# Antibody Fv design against a regulator of polyketide synthase expression

The target is the regulator of polyketide synthase expression from Mycolicibacterium chitae, possibly a single domain of it.

Target sequence: MLGPLALDSPEAERLRSTLRAYYACGGSKVAASSTLLVHEKTVAYRLRQASRQLGVSIDDHRVDTEAALSVLSVMR

Starting Fv, numbered sequentially along each chain: VH: EVQLVESGGGLVQPGGSLRLSCAASGYTSSDAEINWVRQAPGKGLEWVGRIFPSTGVTQYSGKFKGRFTISADTSKNTAYLQMNSLRAEDTAVYYCARVIDYLDDPDIVWGQGTLVTVSS VL: DIQMTQSPSSLSASVGDRVTITCRSSQSIDVSSFLVDLEWYQQKPGKAPKLLIYKASNLQSGVPSRFSGSGSGTDFTLTISSLQPEDFATYYCFQDGVTTSTFGQGTKVEIK

Folding the sequences together gives this model.
């Protein structure tokens, strides 16, 4: 259920990797920014873009979104 | 510096179609989104919809119910608004706006607008 | 779509007056989540809108400090602490949502 975020492109991968880090860090932008080695502001920007492109709040749909990310990472 | 120029406005009869263009010049980030906003004469601003050019995702105000379609051609740095089954109430100035929301430093560039007149 | 209702629709004021414009949303807006935003725009005739306030209370770069924003949940306020001649314009609140975005109907501020 990743829709446009499943595209094999650098832009989609930046959004996917940010989502994975965010979820792995229990929904902490600060912790995700440390993991990704980017500013917290960049994490927040990418999370907002991911939510807008998926059409859902990524905090409210975490289980489904995280599961889809896990499936996609195995297939690649 | 990014600049946006809308074009394609003009006079069209009710029931007709028109395609507006929003051409960006200067640097265009793949993280940007393009919004279409309209304003009928003497009236307020109305959000029409947006596109994320990097993925082609579109979102629309429910008011337009399938009559308007937004698209983009990234090779030309141009977004489009296709308007079909036009009605008198669609008469407005149509703006495009490029948005990169850095959260604590929003980057918004507006075009000058293009007038669409729907009249017999 | 979230509806945004501004009050008043218009007002007349003199230079130096304190002006308050309110905006109420049909659903709660949590700008601290970074998923949605509440913004205020100024528009003068024949011009594109200008962003004044984002995240309900943050002043955009280059905007005079007499402009301020406040509020949370469903109730938001734009305040001009001392109205200047260049502030006579129409003001809009804007909800920048996850799937759709919505402008308020606008508030015209006119010279008395």
């Amino acid at each position: 259920m990743l829709g446009p975020l499943a595209l094999d492109s650098p832009e989609a991968e930046r959004l996917r990797s940010t989502l994975r880090a965010y979820y792995a860090c229990g929904g902490s932008k600060v912790a995700a920014s440390s993991t990704l080695l980017v500013h917290e502001k960049t994490v927040a920007y990418r999370l907002r873009q991911a939510s807008r492109q998926l059409g859902v709040s990524i905090d409210d749909h975490r289980v489904d979104t995280e599961a889809a990310l896990s499936v996609l990472s195995v297939m690649r | 510096e990014v600049q946006l120029v809308e074009s394609g406005g003009g006079l069209v009869q009710p029931g007709g179609s028109l395609r507006l263009s929003c051409a960006a010049s200067g640097y265009t980030s793949s993280d940007a989104e393009i919004n279409w906003v309209r304003q009928a004469p003497g009236k307020g601003l109305e959000w029409v919809g947006r596109i994320f050019p990097s993925t082609g995702v579109t979102q629309y105000s429910g008011k337009f119910k399938g009559r308007f379609t937004i698209s983009a051609d990234t090779s030309k740095n141009t977004a489009y608004l296709q308007m079909n089954s036009l009605r008198a109430e669609d008469t407005a100035v149509y703006y495009c706006a490029r948005v990169i929301d850095y959260l604590d430093d929003p980057d918004i560039v507006w075009g000058q607008g293009t007038l669409v007149t729907v009249s017999s | 779509d979230i509806q945004m209702t501004q009050s008043p629709s218009s007002l007349s004021a003199s230079v130096g007056d304190r002006v308050t414009i309110t905006c109420r949303s049909s659903q709660s807006i949590d700008v601290s989540s970074f998923l949605v935003d509440l913004e205020w725009y100024q528009q003068k005739p024949g011009k594109a809108p200008k962003l004044l306030i984002y995240k309900a209370s943050n002043l955009q770069s280059g905007v005079p400090s007499r402009f301020s924003g406040s509020g949370s949940g469903t109730d938001f306020t734009l305040t001009i602490s001392s109205l200047q001649p260049e502030d006579f314009a129409t003001y809009y609140c804007f909800q920048d949502g996850v799937t759709t975005s919505t402008f308020g109907q606008g508030t015209k501020v006119e010279i008395k």

All structures are computed, and every outcome comes from scoring a modelled interface rather than from an experiment.

## 1. VH Phe52Asn and Val57Phe

Changing VH phenylalanine 52 to asparagine and valine 57 to phenylalanine, both in CDR-H2, gives a predicted gain over the starting design. VH Phe52 lies against target Arg52 and Gln53, whereas the asparagine hydrogen-bonds to target Gln49. The new ring at VH 57 keeps the valine's contacts with target Pro4 and Gln53 and adds Arg52. The pair may work as an exchange, with one position taking over the aromatic packing while the other supplies a polar partner. This mutant becomes the baseline.

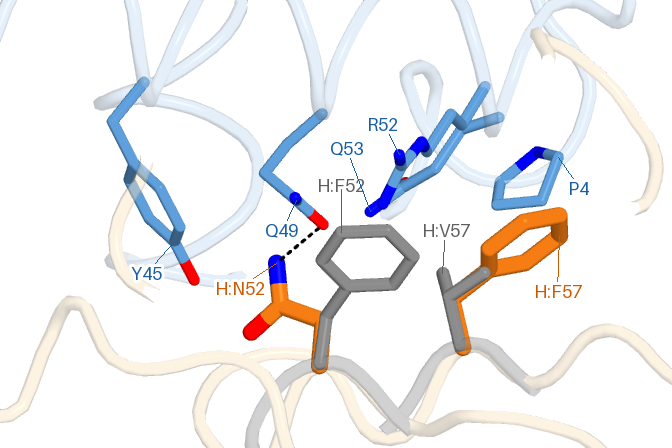
VH Phe52Asn and Val57Phe near target Pro4, Gln49, Arg52 and Gln53, with the old binder laid onto the new pose, old side chains gray, new ones orange and target residues blue. The close-ups each come from a single predicted structure, whose polar contacts are dashed; only those that persist from model to model count as bonds in the text.

## 2. VH Ser54Arg and Asp101Leu

With VH serine 54 to arginine in CDR-H2 and aspartate 101 to leucine in CDR-H3, the mutant ranks far lower. In the baseline these residues only graze target Glu11 and Lys41, respectively. The arginine now meets target Leu7 and the leucine meets target Gln53, but the Fv sits in a different pose, so these contacts say little about either substitution alone.

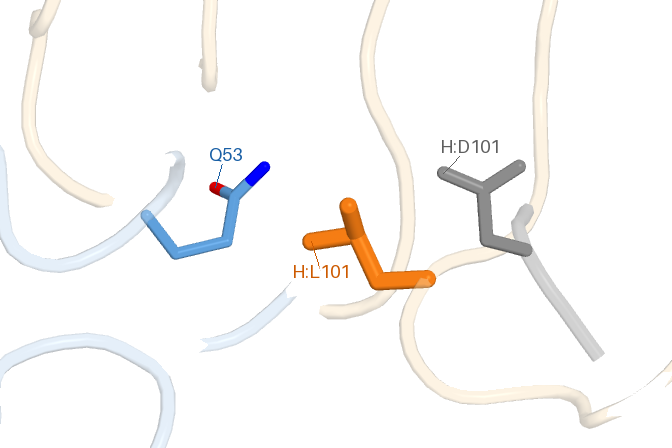
VH Asp101Leu beside target Gln53, with the old binder laid onto the new pose.

## 3. VH Asp105Ser and VL Phe34Leu

The modelled interface deteriorates sharply on changing VH aspartate 105 to serine and VL phenylalanine 34 to leucine. VH 105, in CDR-H3, has no lasting target contact in either form. VL Phe34, in CDR-L1, spans target Lys29, Ala44 and Leu47, and the smaller leucine no longer reaches Ala44. Poorer coverage of this patch is a plausible cause, though an indirect effect of the serine is also possible.

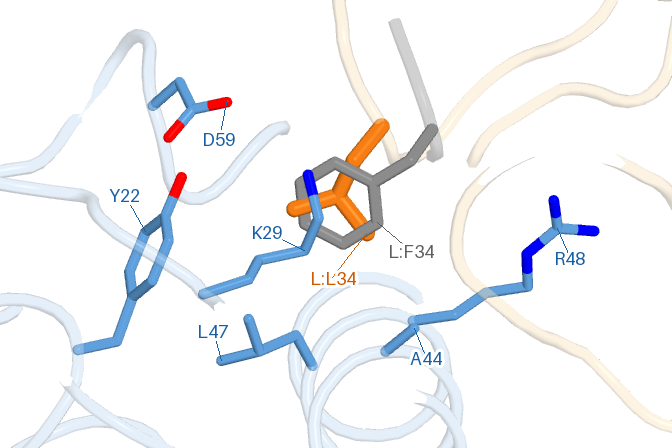
VL Phe34Leu among target Lys29, Ala44 and Leu47.

## 4. VH Asp31Gly, Phe57Lys and Asp105Ser

Three VH substitutions, aspartate 31 to glycine, phenylalanine 57 to lysine and aspartate 105 to serine, bring a large predicted loss. The mutant cannot be placed reliably on the target. Glycine removes a CDR-H1 side chain that rests on target Tyr45, and lysine would put a positive charge near target Arg52 in place of a ring. Either could be disruptive, but there are no new contacts to check.

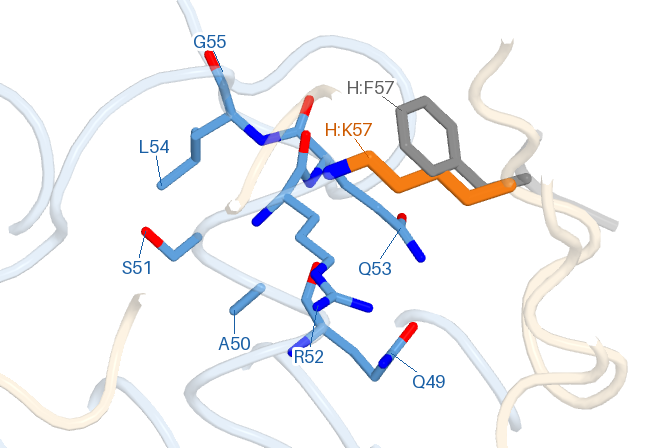
VH Phe57Lys near target Arg52 and Gln53, with the mutant laid onto the baseline's pose.

## 5. VH Asp31Glu and Val99Thr, VL Ser32Arg

This mutant takes VH aspartate 31 to glutamate, VH valine 99 to threonine and VL serine 32 to arginine, and it is predicted to bind better. VH Glu31 lies against target Tyr45, as the aspartate does. VH 99 in CDR-H3 and VL 32 in CDR-L1 make no consistent target contact before or after. VH Asn52 gains a hydrogen bond to target Tyr45, while VH Thr55 and Leu103 lose contacts. These shifts do not clearly explain the gain. All three substitutions pass into the baseline.

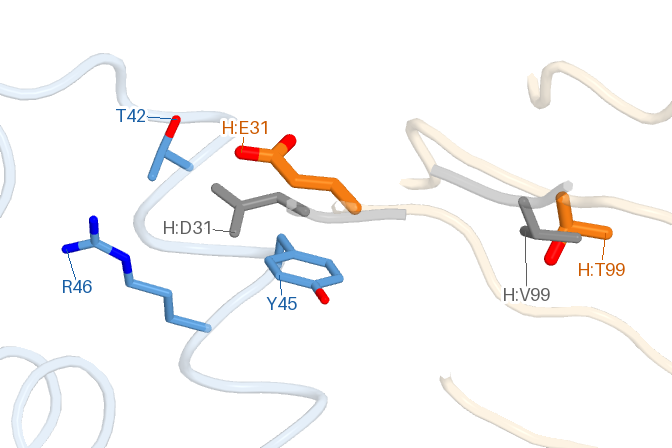
VH Asp31Glu and Val99Thr, shown with target Thr42, Tyr45 and Arg46.

## 6. VH Glu31Tyr and Phe57Val

Taking VH glutamate 31 to tyrosine and phenylalanine 57 to valine leaves the design far inferior by the score. The tyrosine stays on target Tyr45 and adds a hydrogen bond to target Thr42. The valine keeps only target Gln53, giving up Pro4 and Arg52. The lost packing probably outweighs the new bond, although the two substitutions cannot be separated.

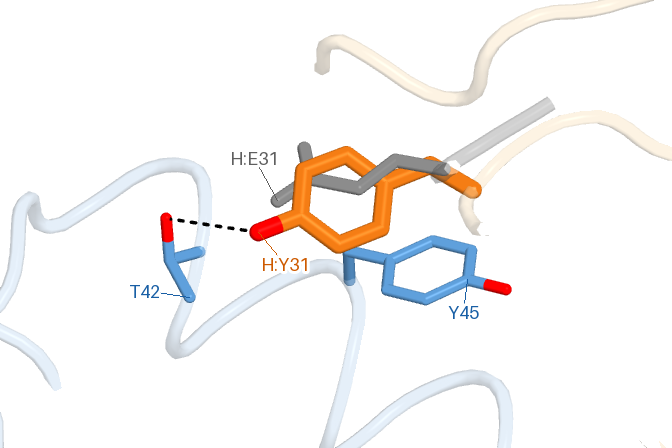
VH Glu31Tyr beside target Thr42 and Tyr45.

## 7. VH Asp101Phe and VL Val98Ile

The modelled interface improves with VH aspartate 101 to phenylalanine and VL valine 98 to isoleucine. VH Asp101, salt-bridged to target Arg48 in the starting design, has no stable partner in the baseline. Phenylalanine packs against that arginine, whose flat, charged group suits an aromatic face. In CDR-L3, the longer isoleucine keeps target loop residues Gly55 and Val56 and extends to Ser57. VH Ser54 also gains a hydrogen bond to target Tyr45. Either substitution could contribute, and both join the baseline.

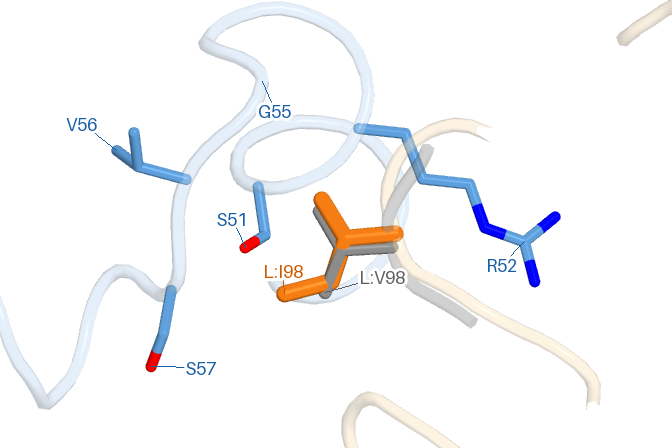
VL Val98Ile along target Gly55, Val56 and Ser57.

## 8. VH Phe57Val and VL Leu35Trp

Pairing VH phenylalanine 57 to valine with VL leucine 35 to tryptophan produces a large predicted loss. VL Leu35, in CDR-L1, sits against target Ser51, Ser57 and Ile58. Tryptophan adds target Leu47 and Arg48 and hydrogen-bonds to Ser57, but neighbouring VL Phe34 loses its contact with Leu47. The valine again leaves target Pro4 and Arg52 uncovered. The larger VL side chain may be displacing useful packing as well as adding its own.

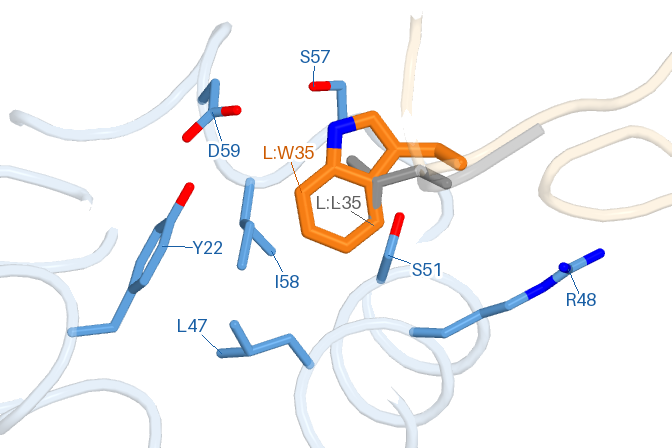
VL Leu35Trp among target Leu47, Arg48, Ser51, Ser57 and Ile58.

## 9. VH Phe57Val and VL Ser101Asp

When VH phenylalanine 57 to valine accompanies VL serine 101 to aspartate, the mutant ranks lower. VL 101, in CDR-L3, has no regular target contact as either residue. The valine once more retains only target Gln53, and hydrogen bonds to target Thr42, Tyr45 and Arg48 disappear elsewhere. Three different pairings with this valine now trail their baselines, which suggests that the ring matters.

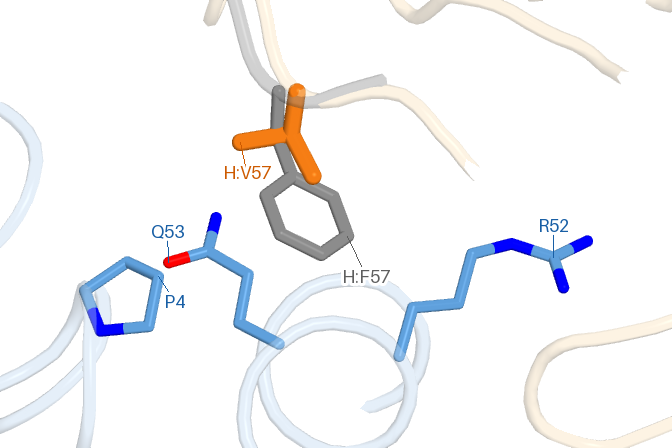
VH Phe57Val near target Pro4, Arg52 and Gln53.

## 10. VH Arg50Asp and Phe101Gln

Changing VH arginine 50 to aspartate and phenylalanine 101 to glutamine yields a mutant that is predicted to bind worse. VH Arg50, in CDR-H2, packs against target Arg52 despite their like charges, and aspartate turns this into a salt bridge. Glutamine still touches target Arg48 but offers no aromatic face. VH Glu31 and Ser54 also lose their hydrogen bonds to target Thr42 and Tyr45. Any benefit from the charge reversal appears too small to offset the other changes.

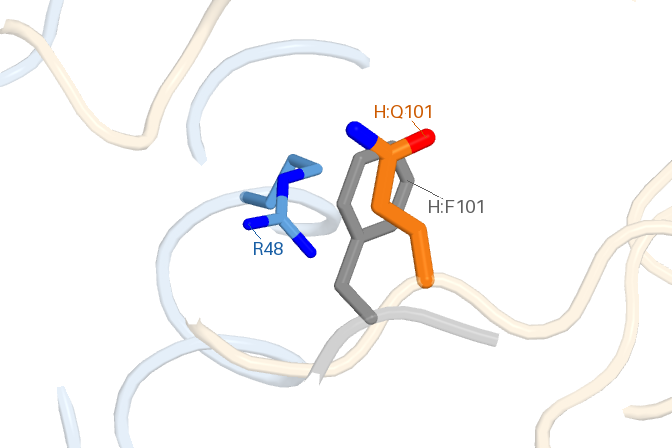
VH Phe101Gln beside target Arg48.

## 11. VH Ile100Thr, VL Leu35Trp and Asn58Glu

The combination of VH isoleucine 100 to threonine, VL leucine 35 to tryptophan and VL asparagine 58 to glutamate is inferior by the score. Neither VH 100 in CDR-H3 nor VL 58 in CDR-L2 holds a target contact, before or after. The tryptophan spreads from target Leu47 to Asp59, hydrogen-bonding to Ser57 and Asp59. Meanwhile VL Phe34 loses both target Leu47 and its backbone hydrogen bond to target Arg48, which hints at crowding within CDR-L1.

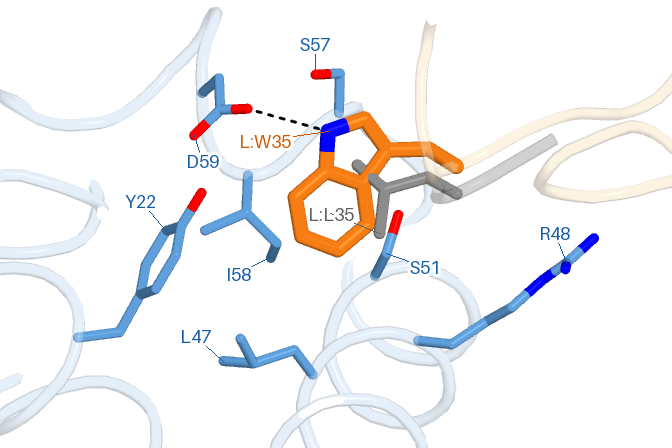
VL Leu35Trp with target Leu47, Arg48, Ser57, Ile58 and Asp59.

## 12. VL Leu35Trp and Asp37Ser

Two CDR-L1 substitutions, VL leucine 35 to tryptophan and aspartate 37 to serine, give a predicted loss. VL 37 does not engage the target in either form. Tryptophan again covers more of the target than leucine and hydrogen-bonds to target Ser57, and VL Phe34 again comes off target Leu47. The repetition strengthens the inference that the two rings compete for space, although the serine could also alter the loop's shape.

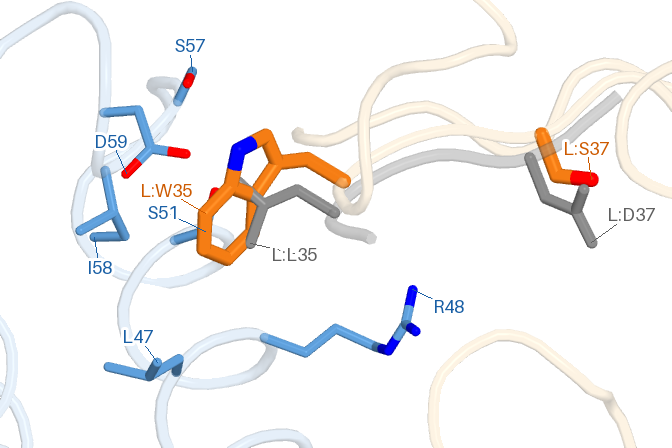
VL Leu35Trp and Asp37Ser, shown with target Leu47, Arg48, Ser51 and Ser57.

## 13. VH Arg50His and Phe101Tyr, VL Phe34Trp

With VH arginine 50 to histidine, VH phenylalanine 101 to tyrosine and VL phenylalanine 34 to tryptophan, the modelled interface deteriorates markedly. Histidine stays against target Arg52 without the like-charge pairing, and tyrosine stays on target Arg48. Tryptophan preserves the contacts of VL Phe34 and adds packing on Arg48. The contacts do not account for so large a drop.

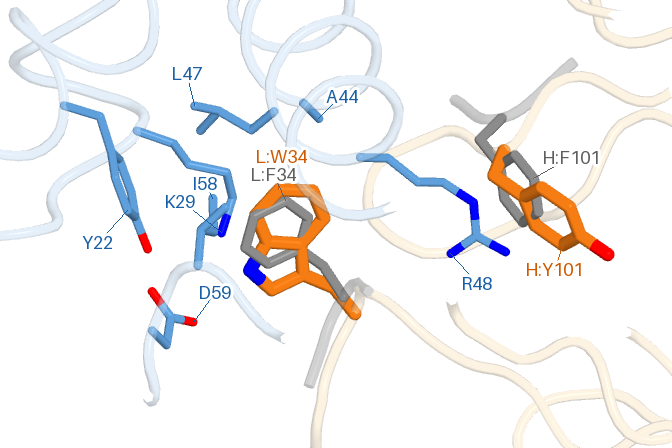
VL Phe34Trp and VH Phe101Tyr with target Lys29, Ala44, Leu47 and Arg48.

## 14. VH Arg50Lys, VL Phe34Asn and Leu35Lys

Substituting VH arginine 50 to lysine, VL phenylalanine 34 to asparagine and VL leucine 35 to lysine makes the mutant rank much lower. No trustworthy pose emerges. The VH lysine keeps a positive charge at the position facing target Arg52, while CDR-L1 exchanges two hydrophobic side chains for polar ones. Losing their packing on target Ala44, Leu47 and Ile58 is a likely contributor.

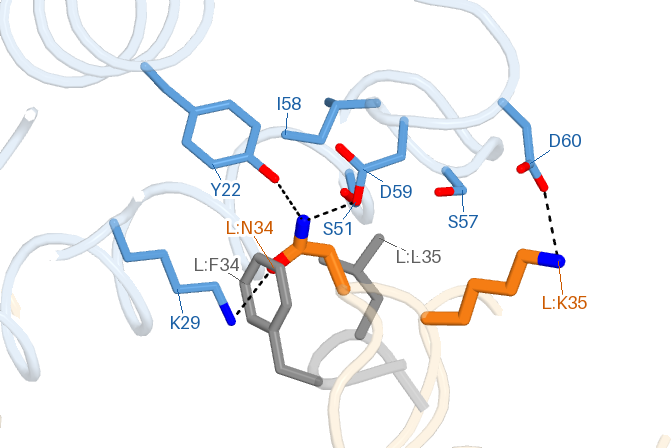
VL Phe34Asn and Leu35Lys near target Lys29, Ser51, Ser57 and Ile58.

## 15. VH Thr55Leu, Phe57Tyr and Gln59Lys

In CDR-H2, VH threonine 55 to leucine, phenylalanine 57 to tyrosine and glutamine 59 to lysine are together predicted to bind much worse. Leucine packs on target Glu11 and Leu15, where threonine only brushes Glu11 and Gln53. Lysine, like the glutamine, stays at the margin of target Arg52. Tyrosine keeps target Arg52 and Gln53 and hydrogen-bonds to Gln49, but leaves Pro4. VH Asn52 and Ser54 both lose their bonds to target Tyr45, so the new contacts may come at the cost of the loop's fit.

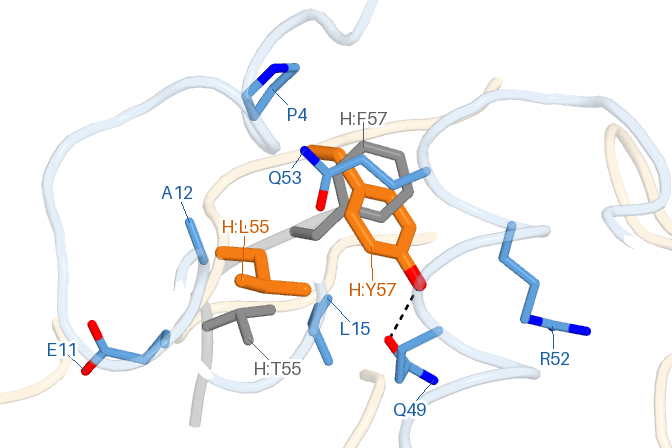
VH Phe57Tyr and Thr55Leu with target Pro4, Glu11, Leu15, Gln49, Arg52 and Gln53.

## 16. VH Glu33Lys, Arg50Lys and Asn52Tyr

A large predicted loss follows VH glutamate 33 to lysine, arginine 50 to lysine and asparagine 52 to tyrosine. The model finds no dependable binding position. In the baseline, VH Glu33 in CDR-H1 forms a salt bridge with target Arg52 and a hydrogen bond to target Gln49, while VH Asn52 bonds to target Tyr45 and Gln49. Lysines at VH 33 and 50 would both face a positive charge, and the bulky tyrosine may break up the polar network.

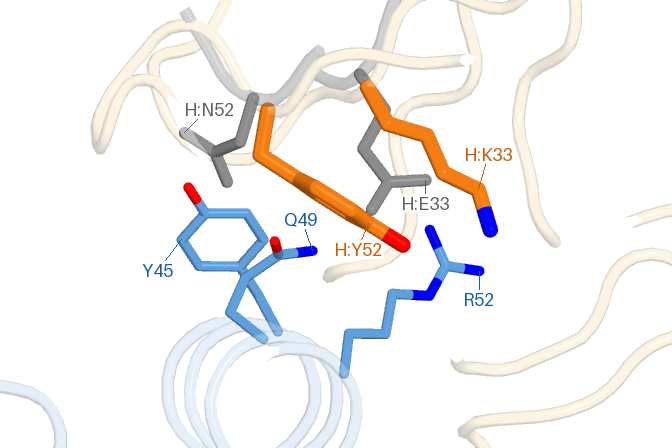
VH Asn52Tyr and Glu33Lys near target Tyr45, Gln49 and Arg52, with the mutant laid onto the baseline's pose.

## 17. VH Phe57Gln and VL Leu35Phe

The mutant carrying VH phenylalanine 57 to glutamine and VL leucine 35 to phenylalanine is far inferior by the score. Glutamine, like valine, holds target Gln53 but loses Pro4 and Arg52. The new VL ring adds target Leu47 and Arg48 to the leucine's contacts and, as with tryptophan, VL Phe34 loses Leu47. Both suspected penalties recur, and their shares are unknown.

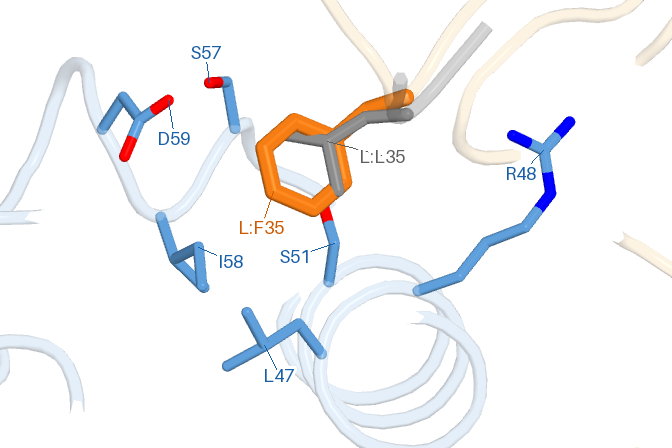
VL Leu35Phe among target Leu47, Arg48, Ser51, Ser57 and Ile58.

## 18. VH Glu31Thr and Phe57Tyr

With VH glutamate 31 to threonine and phenylalanine 57 to tyrosine, the design ranks lower. The shorter threonine stays on target Tyr45 but lacks the glutamate's hydrogen bond to target Thr42. Tyrosine packs on target Arg52 and Gln53 and bonds to the Arg52 backbone, yet again misses Pro4. Its hydroxyl may draw the ring away from the proline.

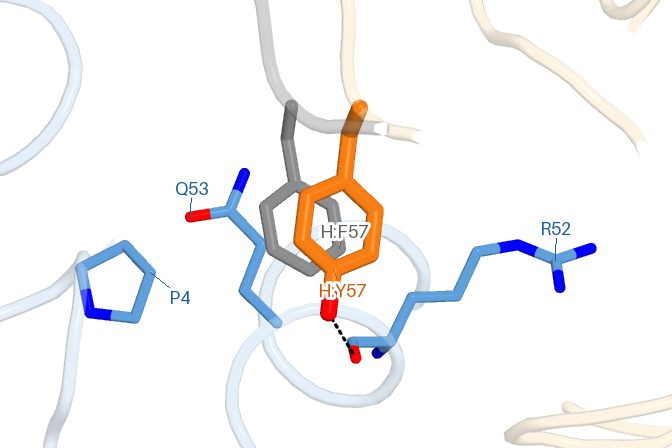
VH Phe57Tyr near target Pro4, Arg52 and Gln53.

## The final design and what the target favors

The best design is mutant 7, which includes the substitutions of mutants 1 and 5. It differs from the start by VH Glu31, Asn52, Phe57, Thr99 and Phe101 and VL Arg32 and Ile98. It is predicted to bind far better than the starting design, with moderate confidence in the modelled interface.

Final sequence: VH: EVQLVESGGGLVQPGGSLRLSCAASGYTSSEAEINWVRQAPGKGLEWVGRINPSTGFTQYSGKFKGRFTISADTSKNTAYLQMNSLRAEDTAVYYCARTIFYLDDPDIVWGQGTLVTVSS VL: DIQMTQSPSSLSASVGDRVTITCRSSQSIDVRSFLVDLEWYQQKPGKAPKLLIYKASNLQSGVPSRFSGSGSGTDFTLTISSLQPEDFATYYCFQDGITTSTFGQGTKVEIK

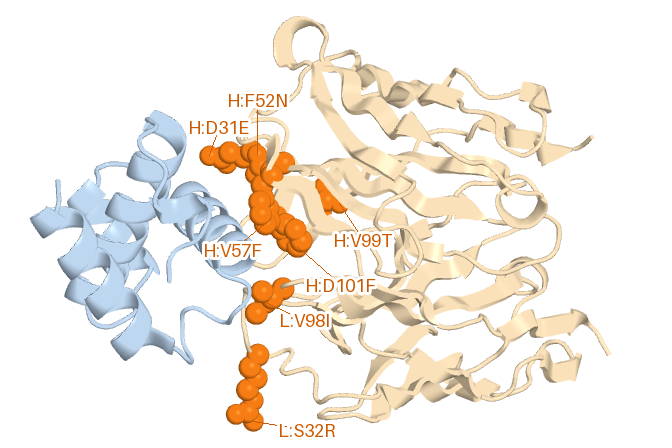
The whole final complex, with the target pale blue, the binder pale orange and the side chains that differ from the start as orange spheres.

Every mutant combines substitutions, so preferences at single positions are inferences. Around target Arg52, the predictions favor acidic partners at VH 33 and VL 96, with phenylalanine at VH 57 bridging to target Pro4 and Gln53. They favor hydrogen-bonding side chains along the same helix: VH Glu31 for target Thr42, VH Ser54 for Tyr45, and VH Asn52 for Tyr45 and Gln49.

The rest of the modelled interface relies largely on nonpolar side chains. Phenylalanine at VH 101 covers target Arg48, which also hydrogen-bonds to the backbones of VH Leu103 and VL Phe34. That VL ring spans target Lys29, Ala44 and Leu47. The target loop from Gly55 to Ile58 appears to suit aliphatic residues, leucine at VL 35 and isoleucine at VL 98.

The predictions disfavor replacing the phenylalanines at VH 57, VH 101 or VL 34, putting an aromatic residue at VL 35, and introducing lysine around target Arg52. VH Arg50 looks like an electrostatic flaw, yet no mutant that replaces it ranks higher. Above all, they favor keeping the existing packing and hydrogen bonds over adding contacts that displace them.